Q: A surface that mixes oily side chains with charged and polar groups is awkward to bind, because a partner must fit its shape and replace the hydrogen bonds it makes with water. Here that surface belongs to a MoaD/ThiS family protein from Streptomyces, and the binder is a nanobody.

The target sequence is: MARVRIIVYPLTGGGGRRVRANGEILGRARSLGELLEFLRRAGLDPEDVDLRDPELFEWRGGGPDLWE

The starting nanobody is: QVQLVQSGGGLVQAGGSLRLSCAASVRLSFLENMGWYRQAPGKQRELVADISVDGITNYADSGKGRFTISRDNAKNTVYLQMNRLKPEDTAVYYCHARHLFIPSKEAWGQGTQVTVSS

Backbone model:
Amino acid sequence: MARVRIIVYPLTGGGGRRVRANGEILGRARSLGELLEFLRRAGLDPEDVDLRDPELFEWRGGGPDLWE
Amino acid sequence: QVQLVQSGGGLVQAGGSLRLSCAASVRLSFLENMGWYRQAPGKQRELVADISVDGITNYADSGKGRFTISRDNAKNTVYLQMNRLKPEDTAVYYCHARHLFIPSKEAWGQGTQVTVSS
Repeated sequence: MARVRIIVYPLTGGGGRRVRANGEILGRARSLGELLEFLRRAGLDPEDVDLRDPELFEWRGGGPDLWE
Repeated sequence: QVQLVQSGGGLVQAGGSLRLSCAASVRLSFLENMGWYRQAPGKQRELVADISVDGITNYADSGKGRFTISRDNAKNTVYLQMNRLKPEDTAVYYCHARHLFIPSKEAWGQGTQVTVSS
């Protein structure tokens, strides 16, 4: 079973999606660009990261194309 | 990319002390472990000490009892306190970290010379 490290939660009524990594809240992203910035701040180069890799990401309530 | 910036080091007489510092560009909670290796001329790079994300420390026999690794999470910095230094401790010391989420991603500091004169 693959270990999920980054969870992206469903859209909320106030907009955006919560992002959690290794139990730590990274924040609320309102776009893919904001998610990529959270990744950069965590030391992950977006060019090295496959957003659809189930061993790295768990997408809840929609994939990486759903932000609004 | 994780960047590691080292400071400290230099020339010290045998029996003296030095503190090495290594600042990471990310929170230490995103690193699986972080620590120091050293390399003397003509020798292989060897582990000196590291500390895990959970705070568990590990020391090589060569510095055990003399060296202490610690961290300051607020400053994203890990320290190596080296006491009772010996000429045999002379080497270039490298900070090292492994990324928690992509363990194949490693980072190395630029290296700092430690020279212990008799």

How are mutations to it compared?

A: Each variant is set against the working design, the best one so far. The structures, and every verdict that a change strengthens, weakens or preserves binding, are computed rather than measured. Residues are numbered sequentially along each chain, without an antibody numbering scheme.

Q: What does L100A do in CDR3, the nanobody's third binding loop?

A: It is predicted to leave binding about the same. Neither the leucine nor the smaller alanine version can be placed reliably on the target, so there are no contacts to compare. The starting nanobody remains the working design.

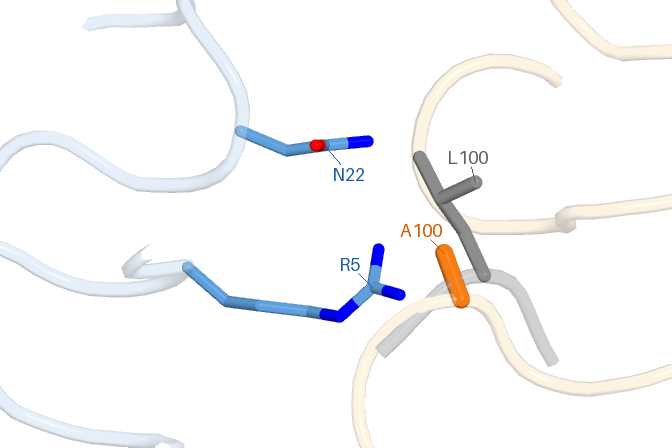
L100A is shown with the old side chain in gray, the new one in orange, and target Arg5 and Asn22 in blue. Only one of the repeated predictions is pictured each time, with dashes for its possible hydrogen bonds; the text follows the consensus of the predictions, so the two can differ.

Q: And L100P, at the same position?

A: That is expected to hurt. Proline restricts the backbone and removes its hydrogen-bond donor, which may not suit this loop, but neither version has a dependable binding mode to check that against.

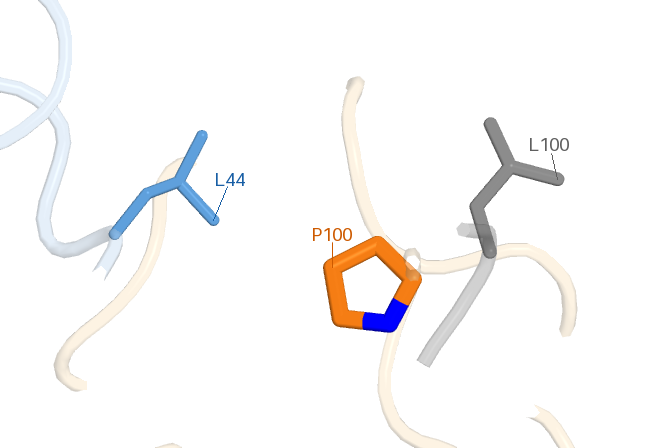
L100P is shown near target Leu44, with the old binder laid onto the new pose.

Q: What about V26L and R27D in CDR1?

A: The pair is expected to reduce affinity. It enlarges a hydrophobic side chain and reverses the neighbouring charge. With the placement still uncertain, no contact explains the result.

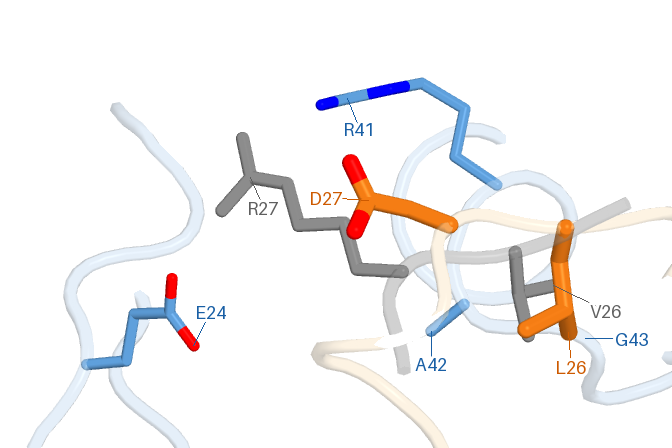
V26L and R27D appear with target Glu24, Arg41, Ala42 and Gly43.

Q: Suppose R27Q in CDR1 comes with I102H and K105N in CDR3?

A: This variant is predicted to impair binding. Two positive charges and a hydrophobic side chain give way to polar groups, but the complex remains too ill-defined to say which loss matters.

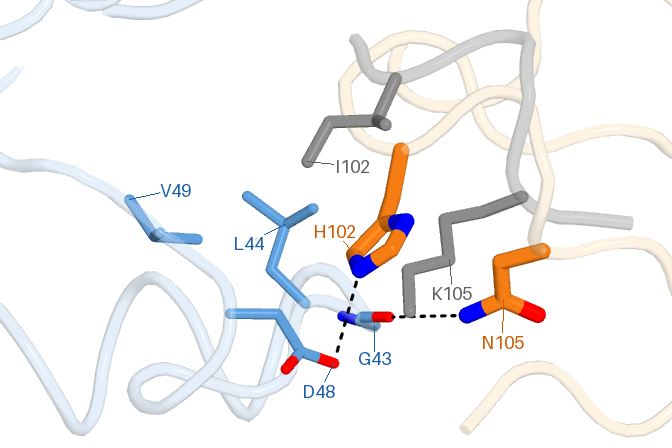
I102H and K105N appear with target Gly43, Leu44, Asp48 and Val49.

Q: How do V53I in CDR2 and H99N in CDR3 fare?

A: They are predicted to improve binding, and both enter the working design. The nanobody now has a well-defined position on the target. Its Asn99 hydrogen-bonds to the backbone of target Gly43, in a loop, while Ile53 only grazes target Asn22. A compact amide suits an exposed backbone group, so Asn99 seems the likelier contributor, though the two mutations are not separated.

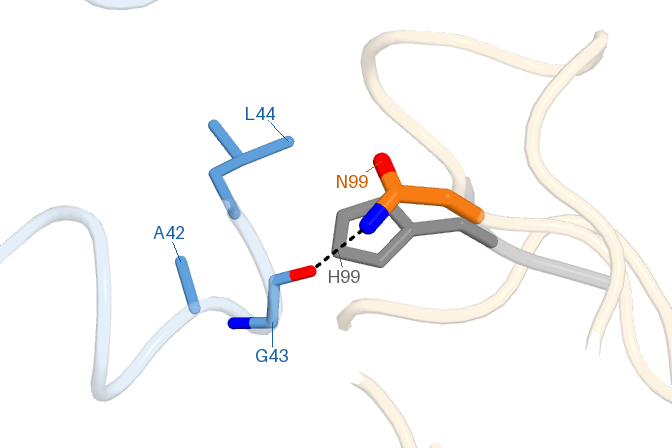
H99N is shown beside target Ala42, Gly43 and Leu44.

Q: What happens with F30L in CDR1 and F101Q in CDR3?

A: They are expected to reduce affinity sharply. In the working design, Phe30 rests against target Glu24, Leu26 and Ala42, and Phe101 sits in a hydrophobic patch of target Val4, Ile6, Ala21, Leu44 and Leu56. Without the rings, the nanobody has no reliable placement. Polar glutamine is probably a poor match for that patch, but either mutation could be responsible.

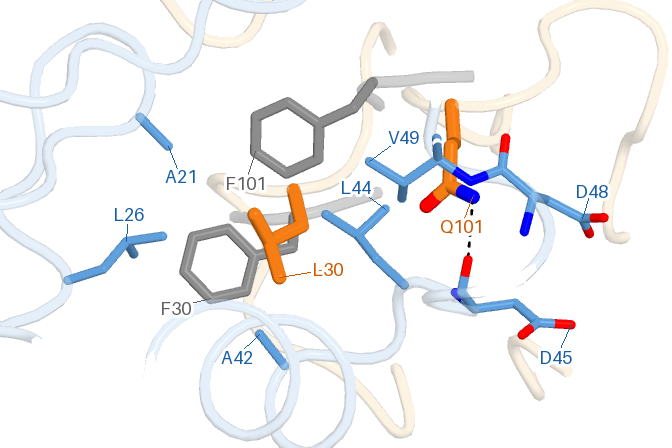
F101Q and F30L appear with target Ala21, Leu26, Ala42, Leu44, Asp45, Asp48 and Val49.

Q: And F101I together with I102P?

A: This is also expected to hurt badly, and the binding mode becomes uncertain. Ile102 ordinarily lies against target Leu44 and Leu56, extending the contact made by Phe101. Isoleucine at 101 keeps the oily character without the ring's reach, and proline may bend the loop, so both could disturb the fit.

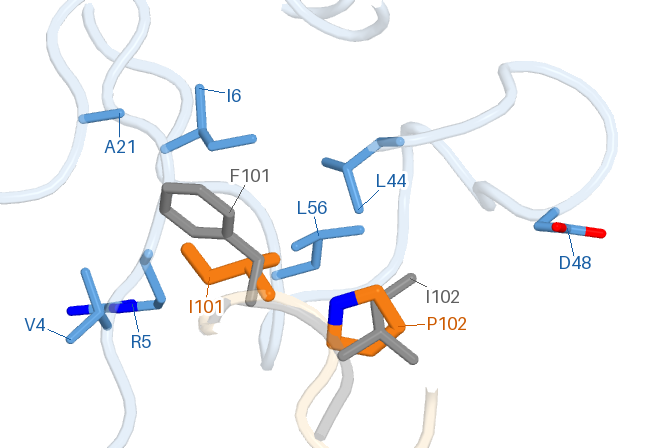
F101I and I102P are laid onto the earlier design's pose, near target Val4, Ile6, Ala21, Leu44 and Leu56.

Q: What of V26Q with F101L?

A: The combination is predicted to impair binding severely, leaving no trustworthy arrangement of the two proteins. Binder Val26 only brushes target Arg41, Ala42 and Gly43, whereas Phe101 is closely engaged. That suggests leucine cannot fill the ring's space, though V26Q may contribute.

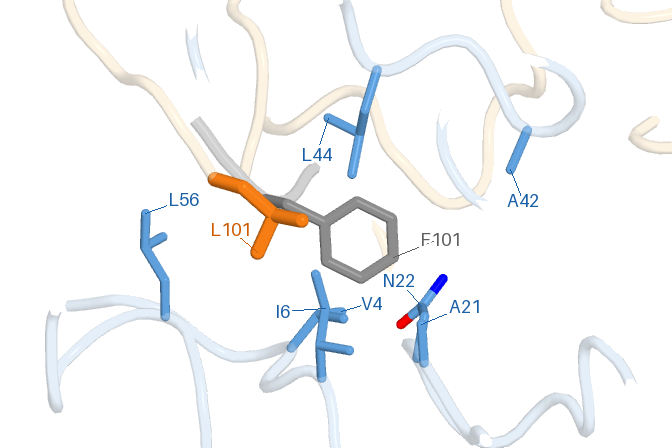
F101L is shown among target Val4, Ile6, Ala21, Leu44 and Leu56.

Q: How about S29A and E32N in CDR1, plus L100I?

A: Predicted affinity is essentially unchanged, and none is kept. Ala29 retains the backbone hydrogen bond to target Asn22, but simply leans on target Glu24 where serine forms a hydrogen bond. Asn32 skims target Met1, while the old glutamate has no steady partner. Ile100 meets target Val4 and Asn22 as leucine does, and binder Lys105 loses contact with target Asp48. These shifts may be minor or may cancel.

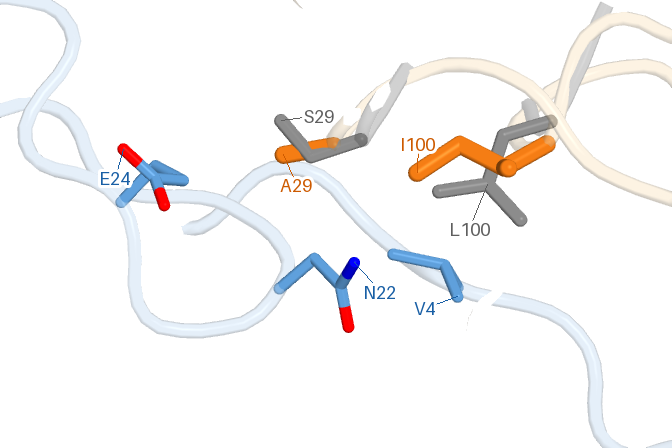
S29A and L100I appear with target Val4, Asn22 and Glu24.

Q: What does F30L do alone?

A: By itself it is expected to reduce affinity greatly, and the nanobody's position is no longer clear. Leucine is hydrophobic too, so the surface formed by target Glu24, Leu26 and Ala42 appears to need the size or flat face of phenylalanine.

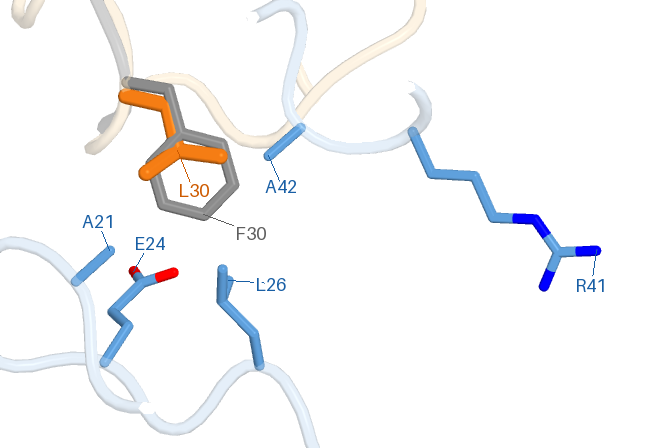
F30L is shown with target Ala21, Glu24, Leu26, Arg41 and Ala42.

Q: And N99M?

A: It is predicted to impair binding heavily, with no settled complex. Methionine's side chain cannot donate the hydrogen bond that asparagine offers the backbone of target Gly43. The original histidine can form hydrogen bonds yet also comes with uncertain placement, so length and geometry probably matter alongside polarity.

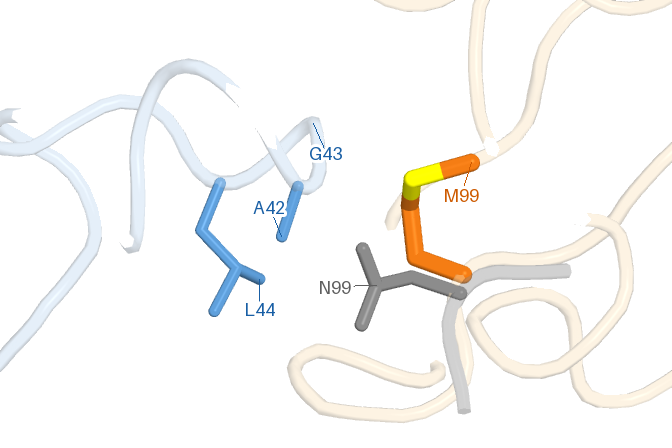
N99M is shown beside target Ala42, Gly43 and Leu44.

Q: What follows from I102S?

A: This mutation is expected to hurt. Isoleucine covers target Leu44 and Leu56, and with serine the binding mode is in doubt. A short hydroxyl side chain presumably cannot shield those leucines from water.

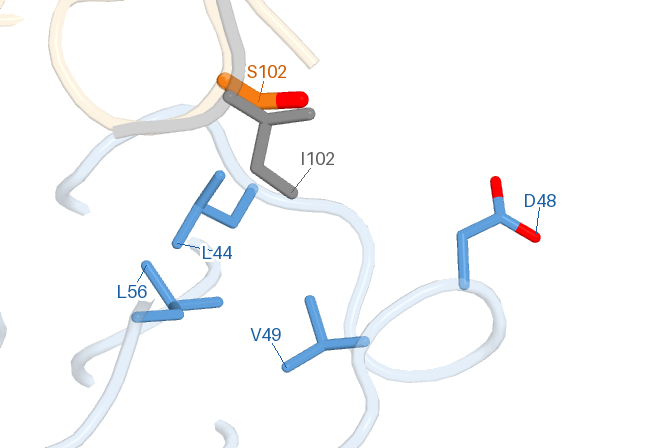
I102S appears with target Leu44, Asp48, Val49 and Leu56.

Q: What does L100A do in the present working design?

A: It is expected to enhance affinity greatly, and it is carried forward. Leu100 lies against target Val4 and Asn22. Ala100 keeps the Val4 contact and adds a backbone-to-backbone hydrogen bond with that strand residue, suggesting that a smaller side chain lets the main chains approach. Elsewhere, binder Val26, Arg27 and Pro103 gain contacts with target Ala42, Glu24 and Met1, respectively. The same mutation looks neutral in the starting nanobody, so its benefit seems to depend on the placement that arrives with Ile53 and Asn99.

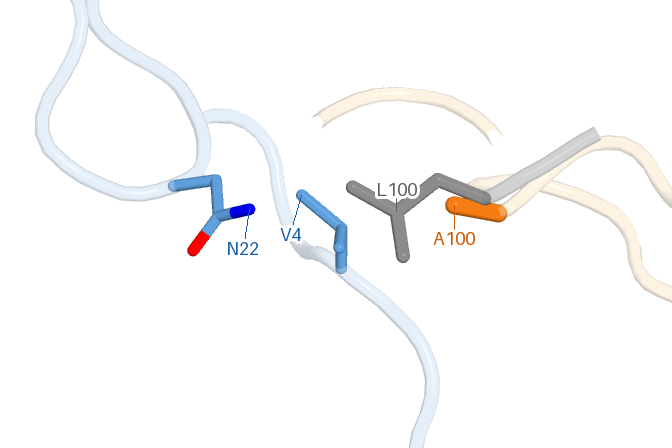
L100A is shown beside target Val4 and Asn22.

Q: What about S104G and E106G, further along CDR3?

A: Together they are predicted to impair binding markedly. Neither position touches the target steadily before or after, so local contacts do not explain it, although binder Gln1 loses a backbone hydrogen bond to target Asp45. Two glycines might make the loop too flexible.

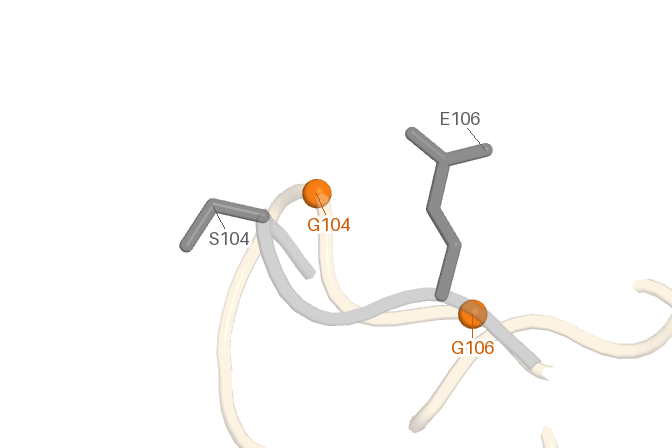
S104G and E106G are shown with no target residue close enough to draw.

Q: And V26D, S29D and F101W together?

A: They are expected to hurt a great deal, and no reliable placement remains. In the working design, Val26 touches target Ala42, Ser29 hydrogen-bonds to target Asn22 and Glu24, and Phe101 fills the hydrophobic patch while making a backbone hydrogen bond to target Arg3. Asp26 would put charge against a nonpolar contact, Asp29 could repel Glu24, and tryptophan may be too bulky. Their shares cannot be separated.

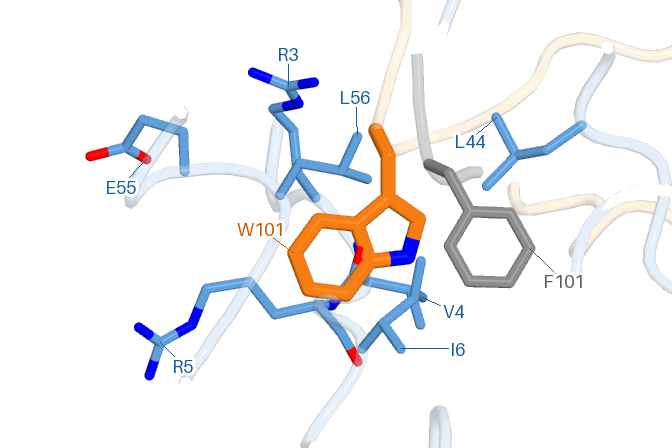
F101W is laid onto the earlier design's pose, near target Arg3, Val4, Ile6, Leu44 and Leu56.

Q: How does I53N with F101L compare?

A: It is expected to reduce affinity substantially. Leu101 still reaches target Val4, Ala21 and Leu44, but lacks phenylalanine's contacts with Ile6, Ala42 and Leu56 and its bond to Arg3. Binder Ala100 loses its hold on target Val4, as does binder Val26 on target Ala42. New contacts from binder Val2 to target Gly43 and binder Ile102 to target Leu56 apparently do not compensate. Position 53 is peripheral with either residue, which points toward the missing ring without proving it responsible.

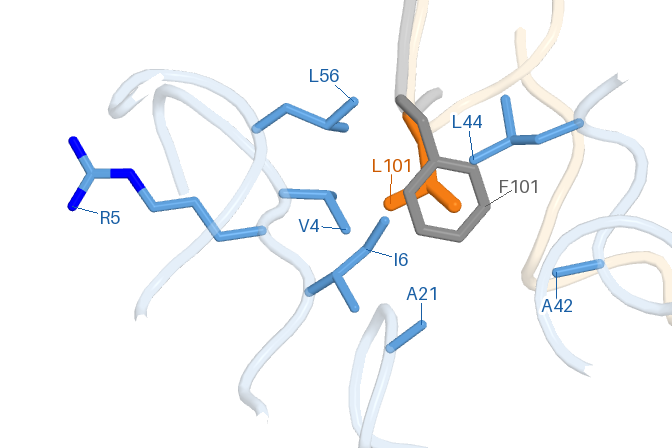
F101L appears with target Val4, Ile6, Ala21, Ala42, Leu44 and Leu56.

Q: What comes of S29K, E32D and S104G?

A: This set is expected to help, and all three join the working design. Lys29 keeps the backbone bond to target Asn22 and replaces serine's hydrogen bond to target Glu24 with a salt bridge, also lying along that side chain. Asp32 lightly touches target Ala2 as well as Met1, and position 104 still has no steady partner. Binder Lys105 gains a salt bridge to target Asp45, while Arg27 and Pro103 lose their packing against target Glu24 and Met1. Better charge pairing is a plausible reason, though no mutation is isolated.

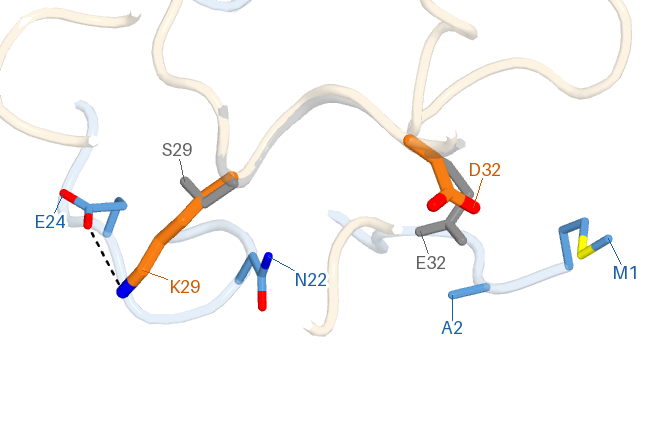
S29K and E32D appear with target Met1, Ala2, Asn22 and Glu24.

Q: What if D32E, I53V and A100L restore three starting residues?

A: That is predicted to impair binding strongly. Leu100 touches target Val4 and Asn22 but lacks alanine's backbone bond to Val4, and binder Phe101 loses target Ala42. Glu32 has no steady contact, and Val53 keeps only a glancing one with Asn22. This fits a need for a small residue at 100, although the other reversions may add to the loss.

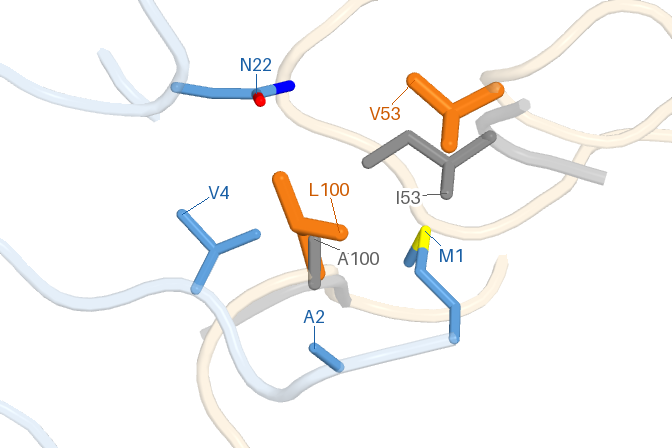
A100L and I53V appear with target Met1, Ala2, Val4 and Asn22.

Q: And D32V alone?

A: It is expected to reduce affinity. Aspartate just reaches target Met1 and Ala2, and valine only Ala2, a difference too faint to explain the result. A polar residue may simply suit this edge of the interface better.

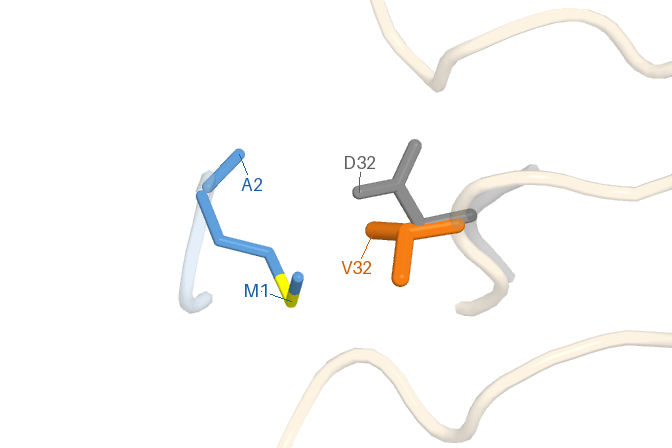
D32V is shown near target Met1 and Ala2.

Q: Which design comes out best overall?

A: It is the working design carrying S29K, E32D, V53I, H99N, L100A and S104G. Together these are predicted to improve binding greatly over the start, with a confidently modelled interface.

Its sequence is: QVQLVQSGGGLVQAGGSLRLSCAASVRLKFLDNMGWYRQAPGKQRELVADISIDGITNYADSGKGRFTISRDNAKNTVYLQMNRLKPEDTAVYYCHARNAFIPGKEAWGQGTQVTVSS

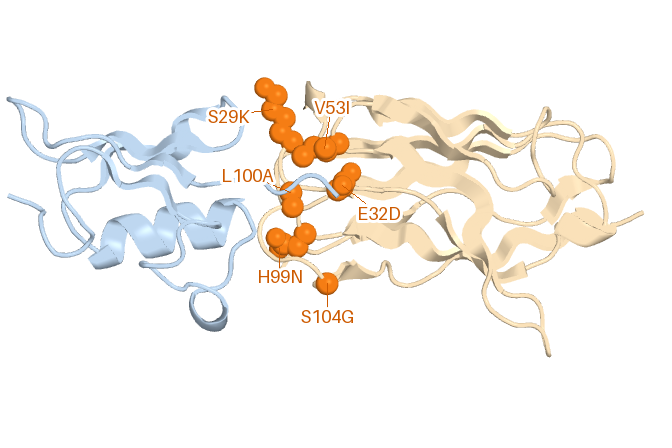
The whole final complex is shown with the target in pale blue, the binder in pale orange, and side chains that differ from the start as orange spheres.

Q: What does this target want from a binder?

A: The predictions favor two phenylalanine anchors. Binder Phe101 occupies the patch of target Val4, Ile6, Ala21, Ala42, Leu44 and Leu56, with hydrophobic Ile102 beside it, and Phe30 covers target Ala21, Glu24, Leu26 and Ala42. They also favor hydrogen bonds to the target's backbone, with asparagine at 99 reaching Gly43 and a small alanine at 100 pairing with Val4. Around that core, positive side chains meet the target's acids: binder Arg27 and Lys29 with Glu24, and Lys105 with Asp45 and Asp48.

On the binder, the predictions argue against leucine at 30, methionine at 99, serine at 102, valine at 32, and proline or renewed bulk at 100. Replacing Phe101, adding aspartates at 26, 27 or 29, and placing glycines at both 104 and 106 also look unfavorable, though that evidence comes only from combined mutations.